The target is the regulatory protein RecX from Bacillota.

Target sequence: MEKYEPLTLEQINILLKCYYLKRYTKVAMTENISADKVKRIKENAFRSIRLAYSKSYMQGKRFDGKAVLQHMAERCGITDEELTAIFDDYIAEGLASENKRYWERIKKKGNIPTAAELLDFIYDKFEVDIEGFIG

Starting nanobody, numbered sequentially along the chain: QVQLVESGGGLVQAGGSLRLSCAASGSIFSRDVMGWYRQAPGKQRELVATITSSGITNYADSVKGRFTISRDNAKNTVYLQMNSLKPEDTAVYYCRHAGIRYGDVSAYWGQGTQVTVSS

Computed backbone of the complex, before any changes:
């Protein structure tokens, strides 16, 4: 059994906002937390993504957003349906916001991204940043 | 802590209607989903319906068109309007709340309310 700690919902939110707001201070203002905390959450999330890719690479597997969703639901102690509903609400909020153009770019097919597509996007998008993050 | 208080269960004849309510008290979550599960004797608990704080709904195929979930965010209360009830709908109905606070997920069950549909 492949074991890794999936990203938390807080980490996903912060990563996505870093992606389209560009500045730690703007994310910090939006989330009402310190810029240092935004940075720490982002750095911990990259570490988690790197570890997950390292384990998947050793097994010859690519990340699948549906599998990530199921893994997150298991770790959170809720059903896949409940976690999907939470993501659907989050995605709908993003599509109703001034940043909707960035949310629309997540989708692979159709007009509205799915929870699995969001997870595919997050893990794939920040793979490059992991490669640049050499400690 | 979130406490869930269900009401509205009872005995009804087939073809009848019932309305379940579930009031949630306690902590406020940034994002949540509320809903109903049911468990009939000798069966596993199954999803009936969910609704998010923005009103996005999902239904089990077995209840689509007959049940309607709705939510009053000001009262933090979820409702299940059950129409055209069948004996197969007989079960204990459990209110469910799952929400996000400070990056953590918390989930709670109600104690359940019995719905009995007679032939």
């Amino acid at each position: 059994m492949e074991k890794y700690e999936p990203l938390t919902l807080e980490q996903i939110n912060i990563l996505l906002k870093c992606y389209y707001l560009k500045r730690y201070t703007k994310v910090a203002m939006t989330e009402n937390i310190s810029a240092d905390k935004v940075k720490r959450i982002k750095e911990n999330a990259f570490r988690s993504i790197r570890l997950a890719y390292s384990k998947s690479y050793m097994q010859g597997k690519r990340f699948d957003g549906k599998a990530v969703l199921q893994h997150m639901a298991e770790r959170c102690g809720i059903t896949d349906e409940e976690l999907t509903a939470i993501f659907d609400d989050y995605i709908a909020e993003g599509l109703a916001s001034e940043n909707k153009r960035y949310w629309e770019r997540i989708k692979k097919k159709g007009n509205i991204p799915t929870a699995a597509e969001l997870l595919d996007f997050i893990y794939d998008k920040f793979e490059v940043d992991i490669e640049g993050f050499i400690g | 802590q979130v406490q869930l208080v269900e009401s509205g269960g009872g005995l009804v004849q087939a073809g009848g209607s019932l309305r379940l309510s579930c009031a949630a008290s306690g902590s406020i979550f940034s994002r949540d989903v509320m809903g109903w599960y049911r468990q009939a004797p000798g069966k596993q608990r199954e999803l009936v319906a969910t609704i998010t704080s923005s009103g996005i709904t999902n239904y089990a195929d077995s209840v689509k068109g007959r049940f309607t979930i709705s939510r009053d965010n000001a009262k933090n209360t979820v409702y299940l309007q059950m129409n055209s009830l069948k004996p197969e709908d007989t079960a204990v109905y459990y209110c469910r709340h799952a929400g996000i606070r400070y990056g953590d997920v918390s989930a709670y069950w109600g104690q359940g309310t019995q719905v009995t549909v007679s032939s």

All structures and binding outcomes described here are computational predictions, and none has been measured.

## Ser54 to Asp and Tyr102 to His

The first variant mutates Ser54 to Asp and Tyr102 to His. In the starting design, the initial baseline, Ser54 of CDR2 hydrogen bonds to the target's Asp89, while Tyr102 of CDR3 has no consistent partner. The predicted effect on binding is neutral, and the baseline stands. Asp54 touches Asp89 without the hydrogen bond and brings negative charge near both Asp89 and Glu93, while His102 remains unengaged. The contacts do not explain why this repulsion is tolerated.

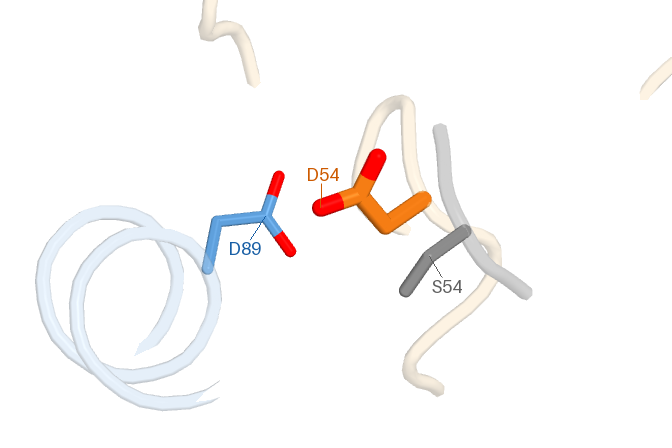
Ser54 to Asp beside Asp89, with the old side chain in gray, the new one in orange and target residues in blue. The close-ups each come from a single predicted structure, whose polar contacts are dashed; only those that persist from model to model count as bonds in the text.

## Arg31 to Met

Arg31 in CDR1, which rests against the target's Tyr90 and forms a salt bridge with its Glu93, becomes Met. The complex is predicted to be less tight than the baseline. Met31 still reaches Tyr90 but has no charge to offer Glu93, so the lost salt bridge is the likely cause.

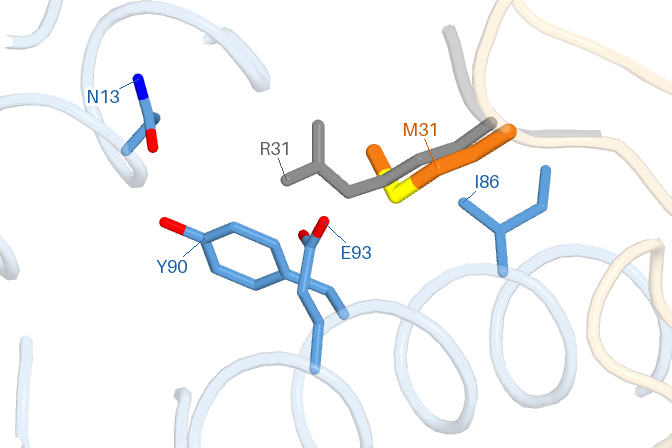
Arg31 to Met, with the target's Asn13, Ile86, Tyr90 and Glu93.

## Thr52 to Ile and Ser54 to Asn

This variant changes Thr52 to Ile and Ser54 to Asn in CDR2. Both original residues hydrogen bond to the target's Asp89, and Thr52 also lies against Ala85. Together, the mutations greatly decrease predicted affinity. Asn54 retains a hydrogen bond, whereas Ile52 keeps only the packing. The binder also loses the bond from Ser53 to Asp89 and the contact of Ile56 with Asp88. The loop probably sits less well around Asp89, although neither mutation is isolated.

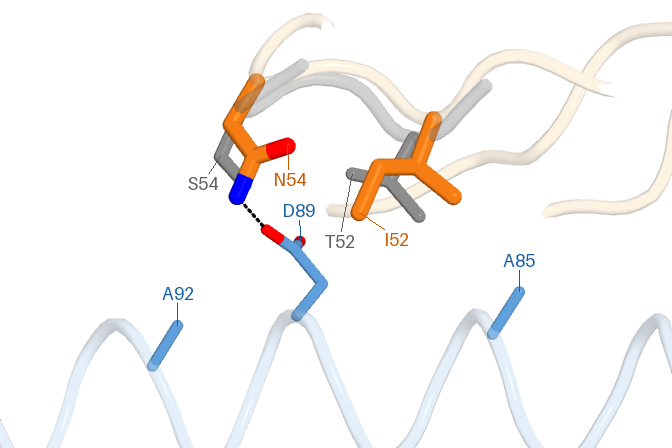
Thr52 to Ile and Ser54 to Asn, with the target's Ala85, Asp89 and Ala92.

## Thr52 to Tyr and Ile100 to Glu

Thr52, which meets the target's Ala85 and Asp89, becomes Tyr, and Ile100, a CDR3 residue lying against its Leu9 and Ile86, becomes Glu. The computed outlook for binding is negative. Tyr52 keeps only Ala85, and Glu100 only Ile86. The binder's Arg31 and Val105 gain contacts with Leu9 and Pro6, respectively, but its Tyr37 loses a hydrogen bond to Glu82 and its Ile56 leaves Asp88. Either the bulky ring or a charge on a hydrophobic patch could be responsible.

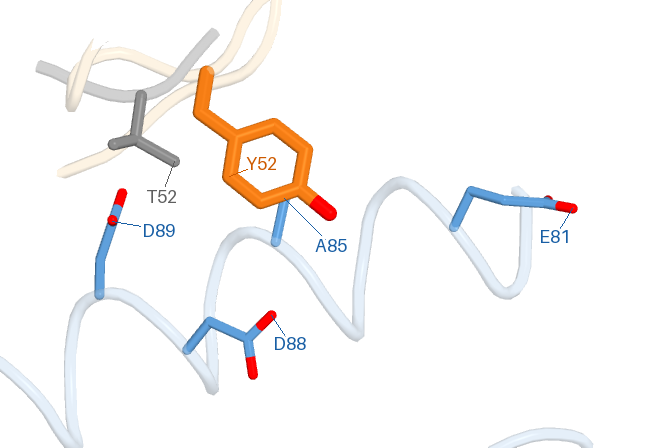
Thr52 to Tyr, with the target's Glu81, Ala85, Asp88 and Asp89.

## Ile100 to Val

Ile100, in contact with the target's Leu9 and Ile86, is shortened to Val. The complex is predicted to be tighter, and this variant becomes the baseline. Val100 keeps both partners, while the binder's Ala98 eases away from Glu82. A smaller branched side chain may fit this hydrophobic patch more comfortably, but no new contact accounts for the gain.

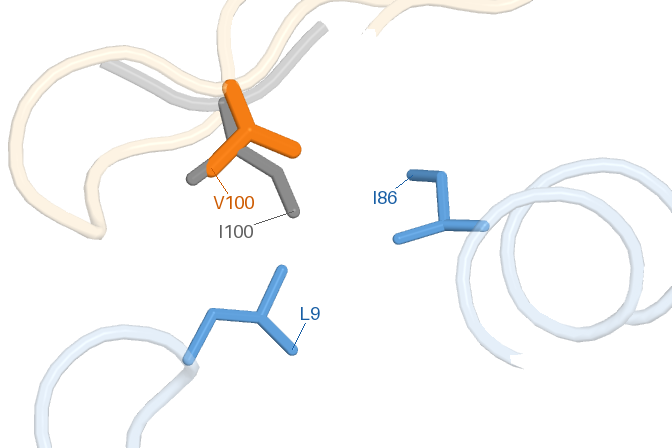
Ile100 to Val, with the target's Leu9 and Ile86.

## Arg31 to Ser and Ser54 to Gly

Arg31 is mutated to Ser and Ser54 to Gly. The arginine engages the target's Tyr90 and Glu93, and the serine bonds to its Asp89. These changes decrease predicted affinity. Ser31 loses both partners and only grazes Ile86, whereas Gly54 still bonds to Asp89 through its backbone. Given the Met31 result, removing the arginine is the likelier cause, though the glycine may contribute.

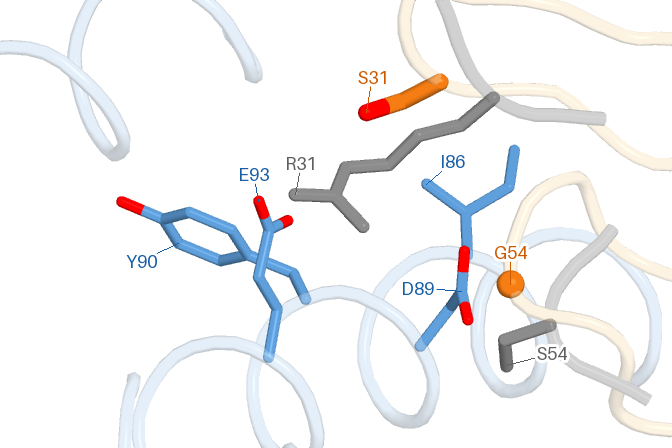
Arg31 to Ser and Ser54 to Gly, with the target's Ile86, Asp89, Tyr90 and Glu93.

## Ser54 to Asn and Arg96 to Tyr

Ser54, a hydrogen-bond partner of the target's Asp89, becomes Asn, and Arg96 of CDR3 becomes Tyr. Arg96 lies against the target's Glu82 and forms a salt bridge with it. The predicted outlook is strongly negative. The binder cannot be placed reliably, so no new contacts can be assigned. Tyrosine cannot balance the charge of Glu82, which is a plausible cause, but its effect is not separated from that of Asn54.

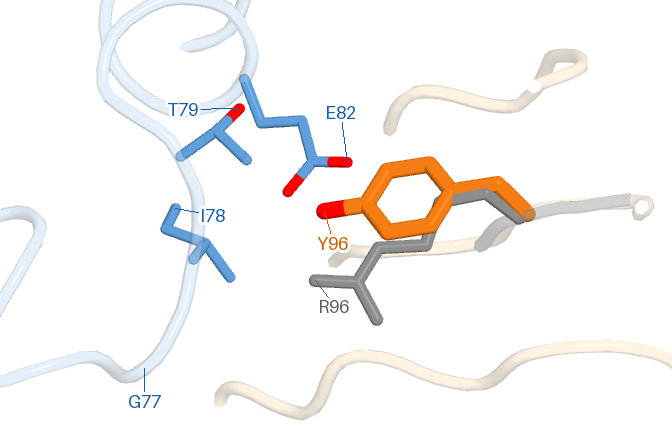
Arg96 to Tyr, laid onto the baseline pose, with the target's Gly77, Ile78, Thr79 and Glu82.

## Thr52 to Lys

Thr52, which touches the target's Ala85 and hydrogen bonds to its Asp89, is replaced by Lys alone. The modelled complex is far less tight than the baseline. Lys52 touches both residues and gains a salt bridge with Asp88, and the binder's Ala98 returns to Glu82. However, the hydrogen bond is gone, and the binder's Leu47 and Ile56 lose Glu81 and Asp88, respectively. Complementary charge apparently cannot compensate for a long side chain where a compact hydroxyl-bearing one fits.

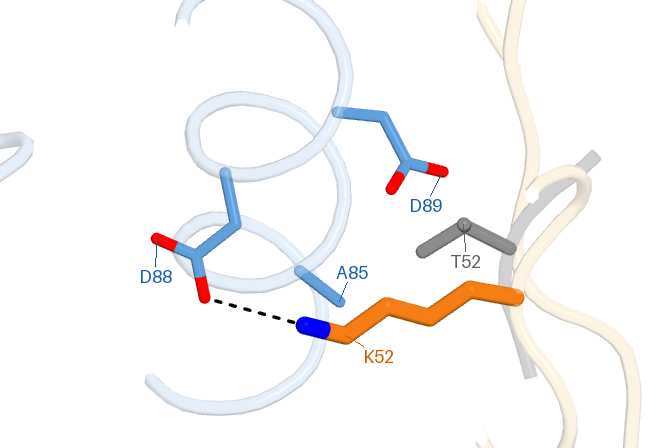
Thr52 to Lys, with the target's Ala85, Asp88 and Asp89.

## Thr52 to Tyr and Val100 to Tyr

Tyrosine replaces both Thr52, which faces the target's Ala85 and Asp89, and Val100, which faces its Leu9 and Ile86. The pair sharply reduces predicted affinity. No dependable binding arrangement emerges. Large rings in place of compact side chains may hold the surfaces apart, although the contribution of each is unknown.

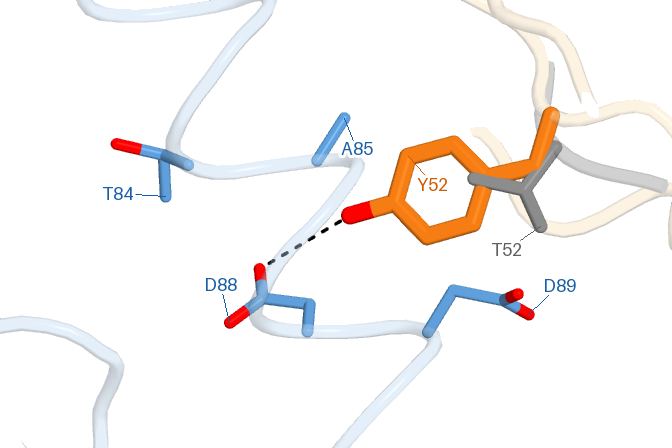
Thr52 to Tyr, with the target's Thr84, Ala85, Asp88 and Asp89.

## Arg96 to Val

Arg96, the salt-bridge partner of the target's Glu82, is mutated to Val. The computed outlook is again strongly negative, and the binder's position becomes uncertain. Valine has neither the reach nor the charge of arginine. Since it is the only mutation, the result suggests that Arg96 anchors the interface.

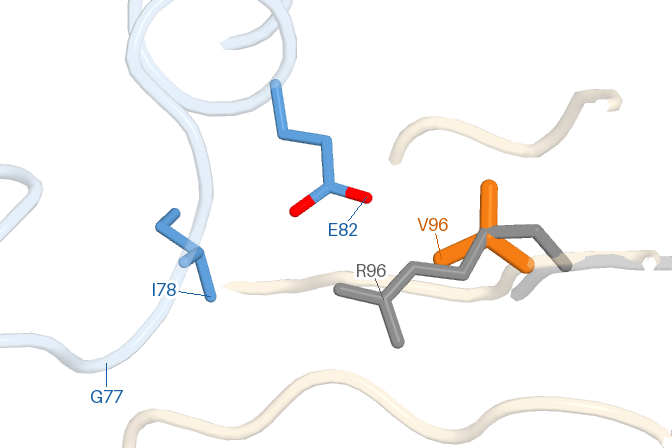
Arg96 to Val, with the target's Gly77, Ile78 and Glu82.

## Ser54 to Val and Ala98 to Val

Ser54 and Ala98 both become Val. The serine hydrogen bonds to the target's Asp89, while the alanine, in CDR3, only brushes its Ile78 and Glu82. The complex is predicted to be tighter, and both mutations enter the baseline. Val54 trades the hydrogen bond for a packing contact with Asp89, and Val98 sits firmly against Ile78 and Glu82. Filling spare space at position 98 is a plausible benefit, but the gain belongs to the pair.

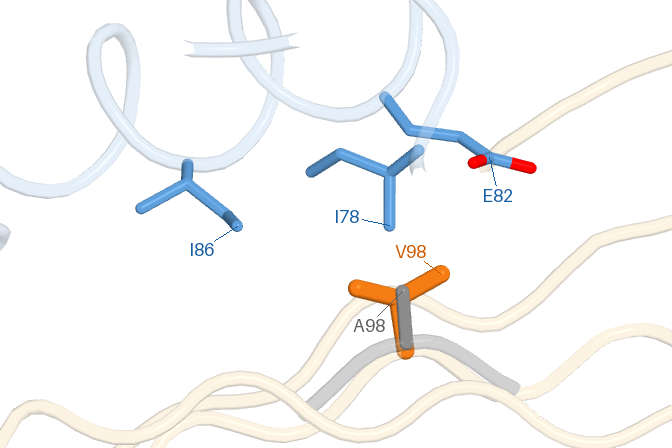
Ala98 to Val, with the target's Ile78, Glu82 and Ile86.

## Arg96 to Pro

Arg96, still paired with the target's Glu82, is changed to Pro. The mutation greatly lowers predicted affinity, and the model offers no trustworthy placement for the binder. Proline may distort the base of CDR3, but the missing salt bridge is a simpler explanation that also covers Tyr and Val.

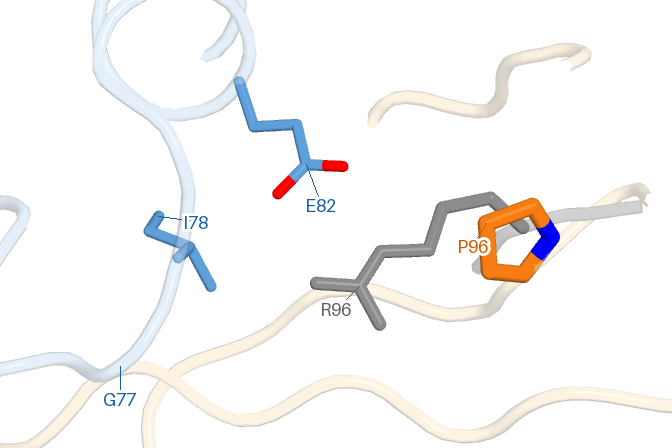
Arg96 to Pro, laid onto the baseline pose, with the target's Gly77, Ile78 and Glu82.

## Arg96 to Gly

Mutating Arg96 to Gly removes the whole side chain that meets the target's Glu82. The predicted outlook is strongly negative, with the binding mode again unresolved. Aromatic, branched, rigid and minimal replacements all fare alike, which points to a need for arginine's charge and length.

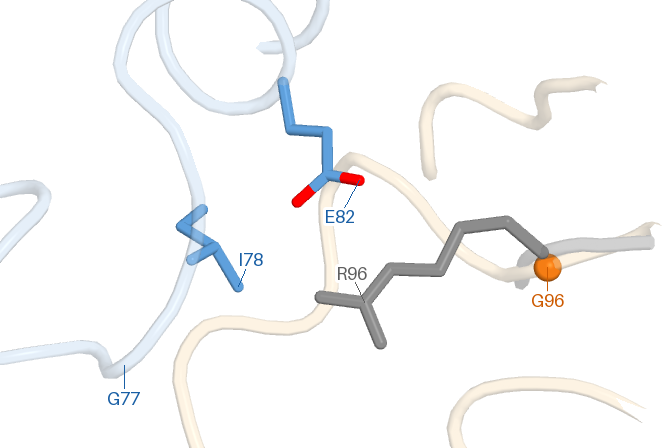
Arg96 to Gly, laid onto the baseline pose, with the target's Gly77, Ile78 and Glu82.

## Thr52 to Leu and Val100 to Leu

Leucine replaces Thr52, at the target's Ala85 and Asp89, and Val100, at its Leu9 and Ile86. The complex is expected to be far less tight than the baseline. Both leucines keep these neighbors, and the binder's Arg31 gains a salt bridge with Asp89. Yet the hydrogen bond from position 52 disappears, and the binder's Val54 and Ile56 lose Asp89 and Asp88, respectively. This resembles the other Thr52 variants and suggests a displaced CDR2, though Leu100 may share the cost.

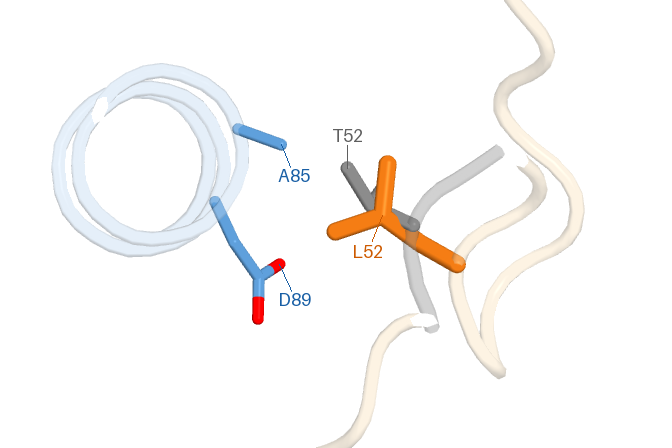
Thr52 to Leu, with the target's Ala85 and Asp89.

## Val98 to Ile

Val98, which rests against the target's Ile78 and Glu82, is extended to Ile. The change leaves predicted affinity essentially unaltered, and Val98 is retained. Ile98 has the same partners, while the binder's Arg96 keeps its salt bridge with Glu82 but no longer packs closely against it. The site seems to accept extra bulk without rewarding it.

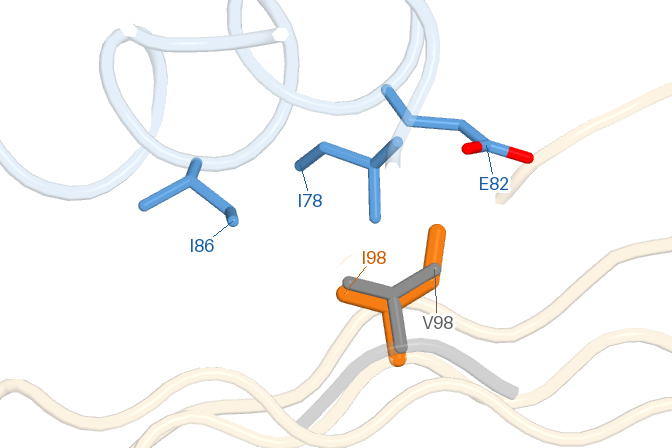
Val98 to Ile, with the target's Ile78, Glu82 and Ile86.

## Asn58 to Lys and Gly103 to Pro

Asn58 in CDR2 becomes Lys, and Gly103 in CDR3 becomes Pro. The asparagine has no lasting contact with the target, and the glycine only skims its Leu9 and Glu10. The predicted outlook is positive, and both mutations are carried forward. Lys58 forms a salt bridge with Asp88, while Pro103 lies against Thr8 and makes backbone-to-backbone hydrogen bonds with Leu9 and Glu10. The binder's Arg31 adds packing and a salt bridge at Asp89, and its Val54 adds a backbone hydrogen bond there, although Val100 loses Leu9. Lysine suits this acidic surface and proline may steady the loop, but their effects cannot be separated.

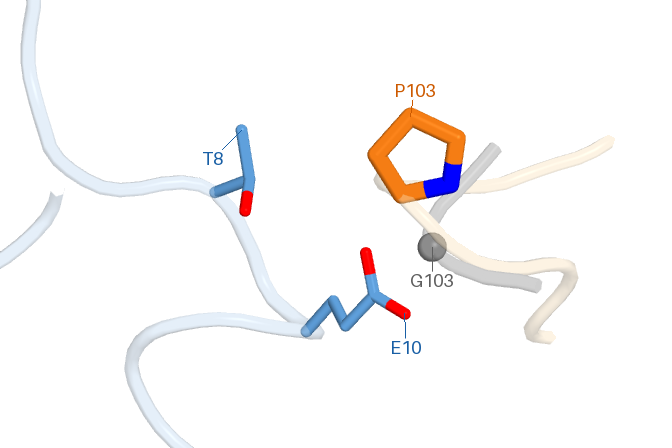
Gly103 to Pro, with the target's Thr8 and Glu10.

## The resulting design

The best design overall carries Ser54 to Val, Asn58 to Lys, Ala98 to Val, Ile100 to Val and Gly103 to Pro. It is predicted to bind far better than the starting nanobody, with a confidently modelled interface.

Final sequence: QVQLVESGGGLVQAGGSLRLSCAASGSIFSRDVMGWYRQAPGKQRELVATITSVGITKYADSVKGRFTISRDNAKNTVYLQMNSLKPEDTAVYYCRHVGVRYPDVSAYWGQGTQVTVSS

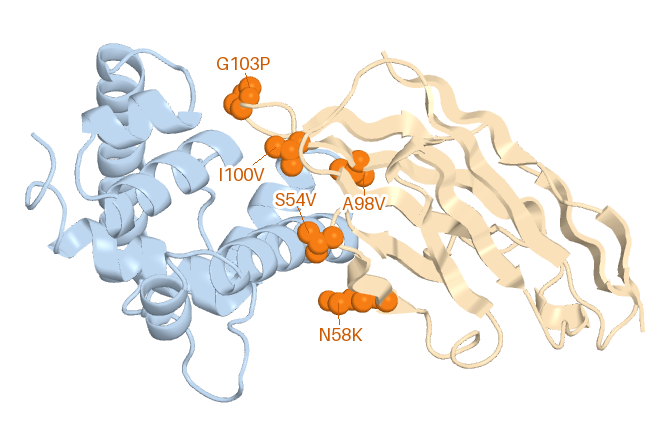
The final complex, with the target in pale blue, the binder in pale orange and side chains that differ from the start as orange spheres.

## What RecX wants from a binder

The predictions favor long, positively charged side chains placed to meet the target's acidic helical face. The binder's Arg96 at Glu82 appears indispensable, Arg31 at Asp89, Tyr90 and Glu93 also matters, and Lys58 at Asp88 belongs to a favorable pair. Position 52 favors the compact threonine, which hydrogen bonds to Asp89, while position 54 is more permissive. In the binder's framework, Tyr37 meets Glu82 and Leu47 meets Glu81.

In CDR3, the predictions favor modest hydrophobic residues: Val or Ile at position 98 against the target's Ile78, and Val at position 100 against its Ile86. The loop tip extends the final interface, with Pro103 against Thr8 to Glu10, Tyr102 hydrogen bonded to Asn13, Asp104 paired with Arg75, and Val105 against Cys76 and Ile78.

The changes to avoid, by these predictions, are removing either arginine and enlarging Thr52, even to gain a salt bridge. Larger or charged residues at position 100 also look unpromising, although they appear only alongside mutations of Thr52.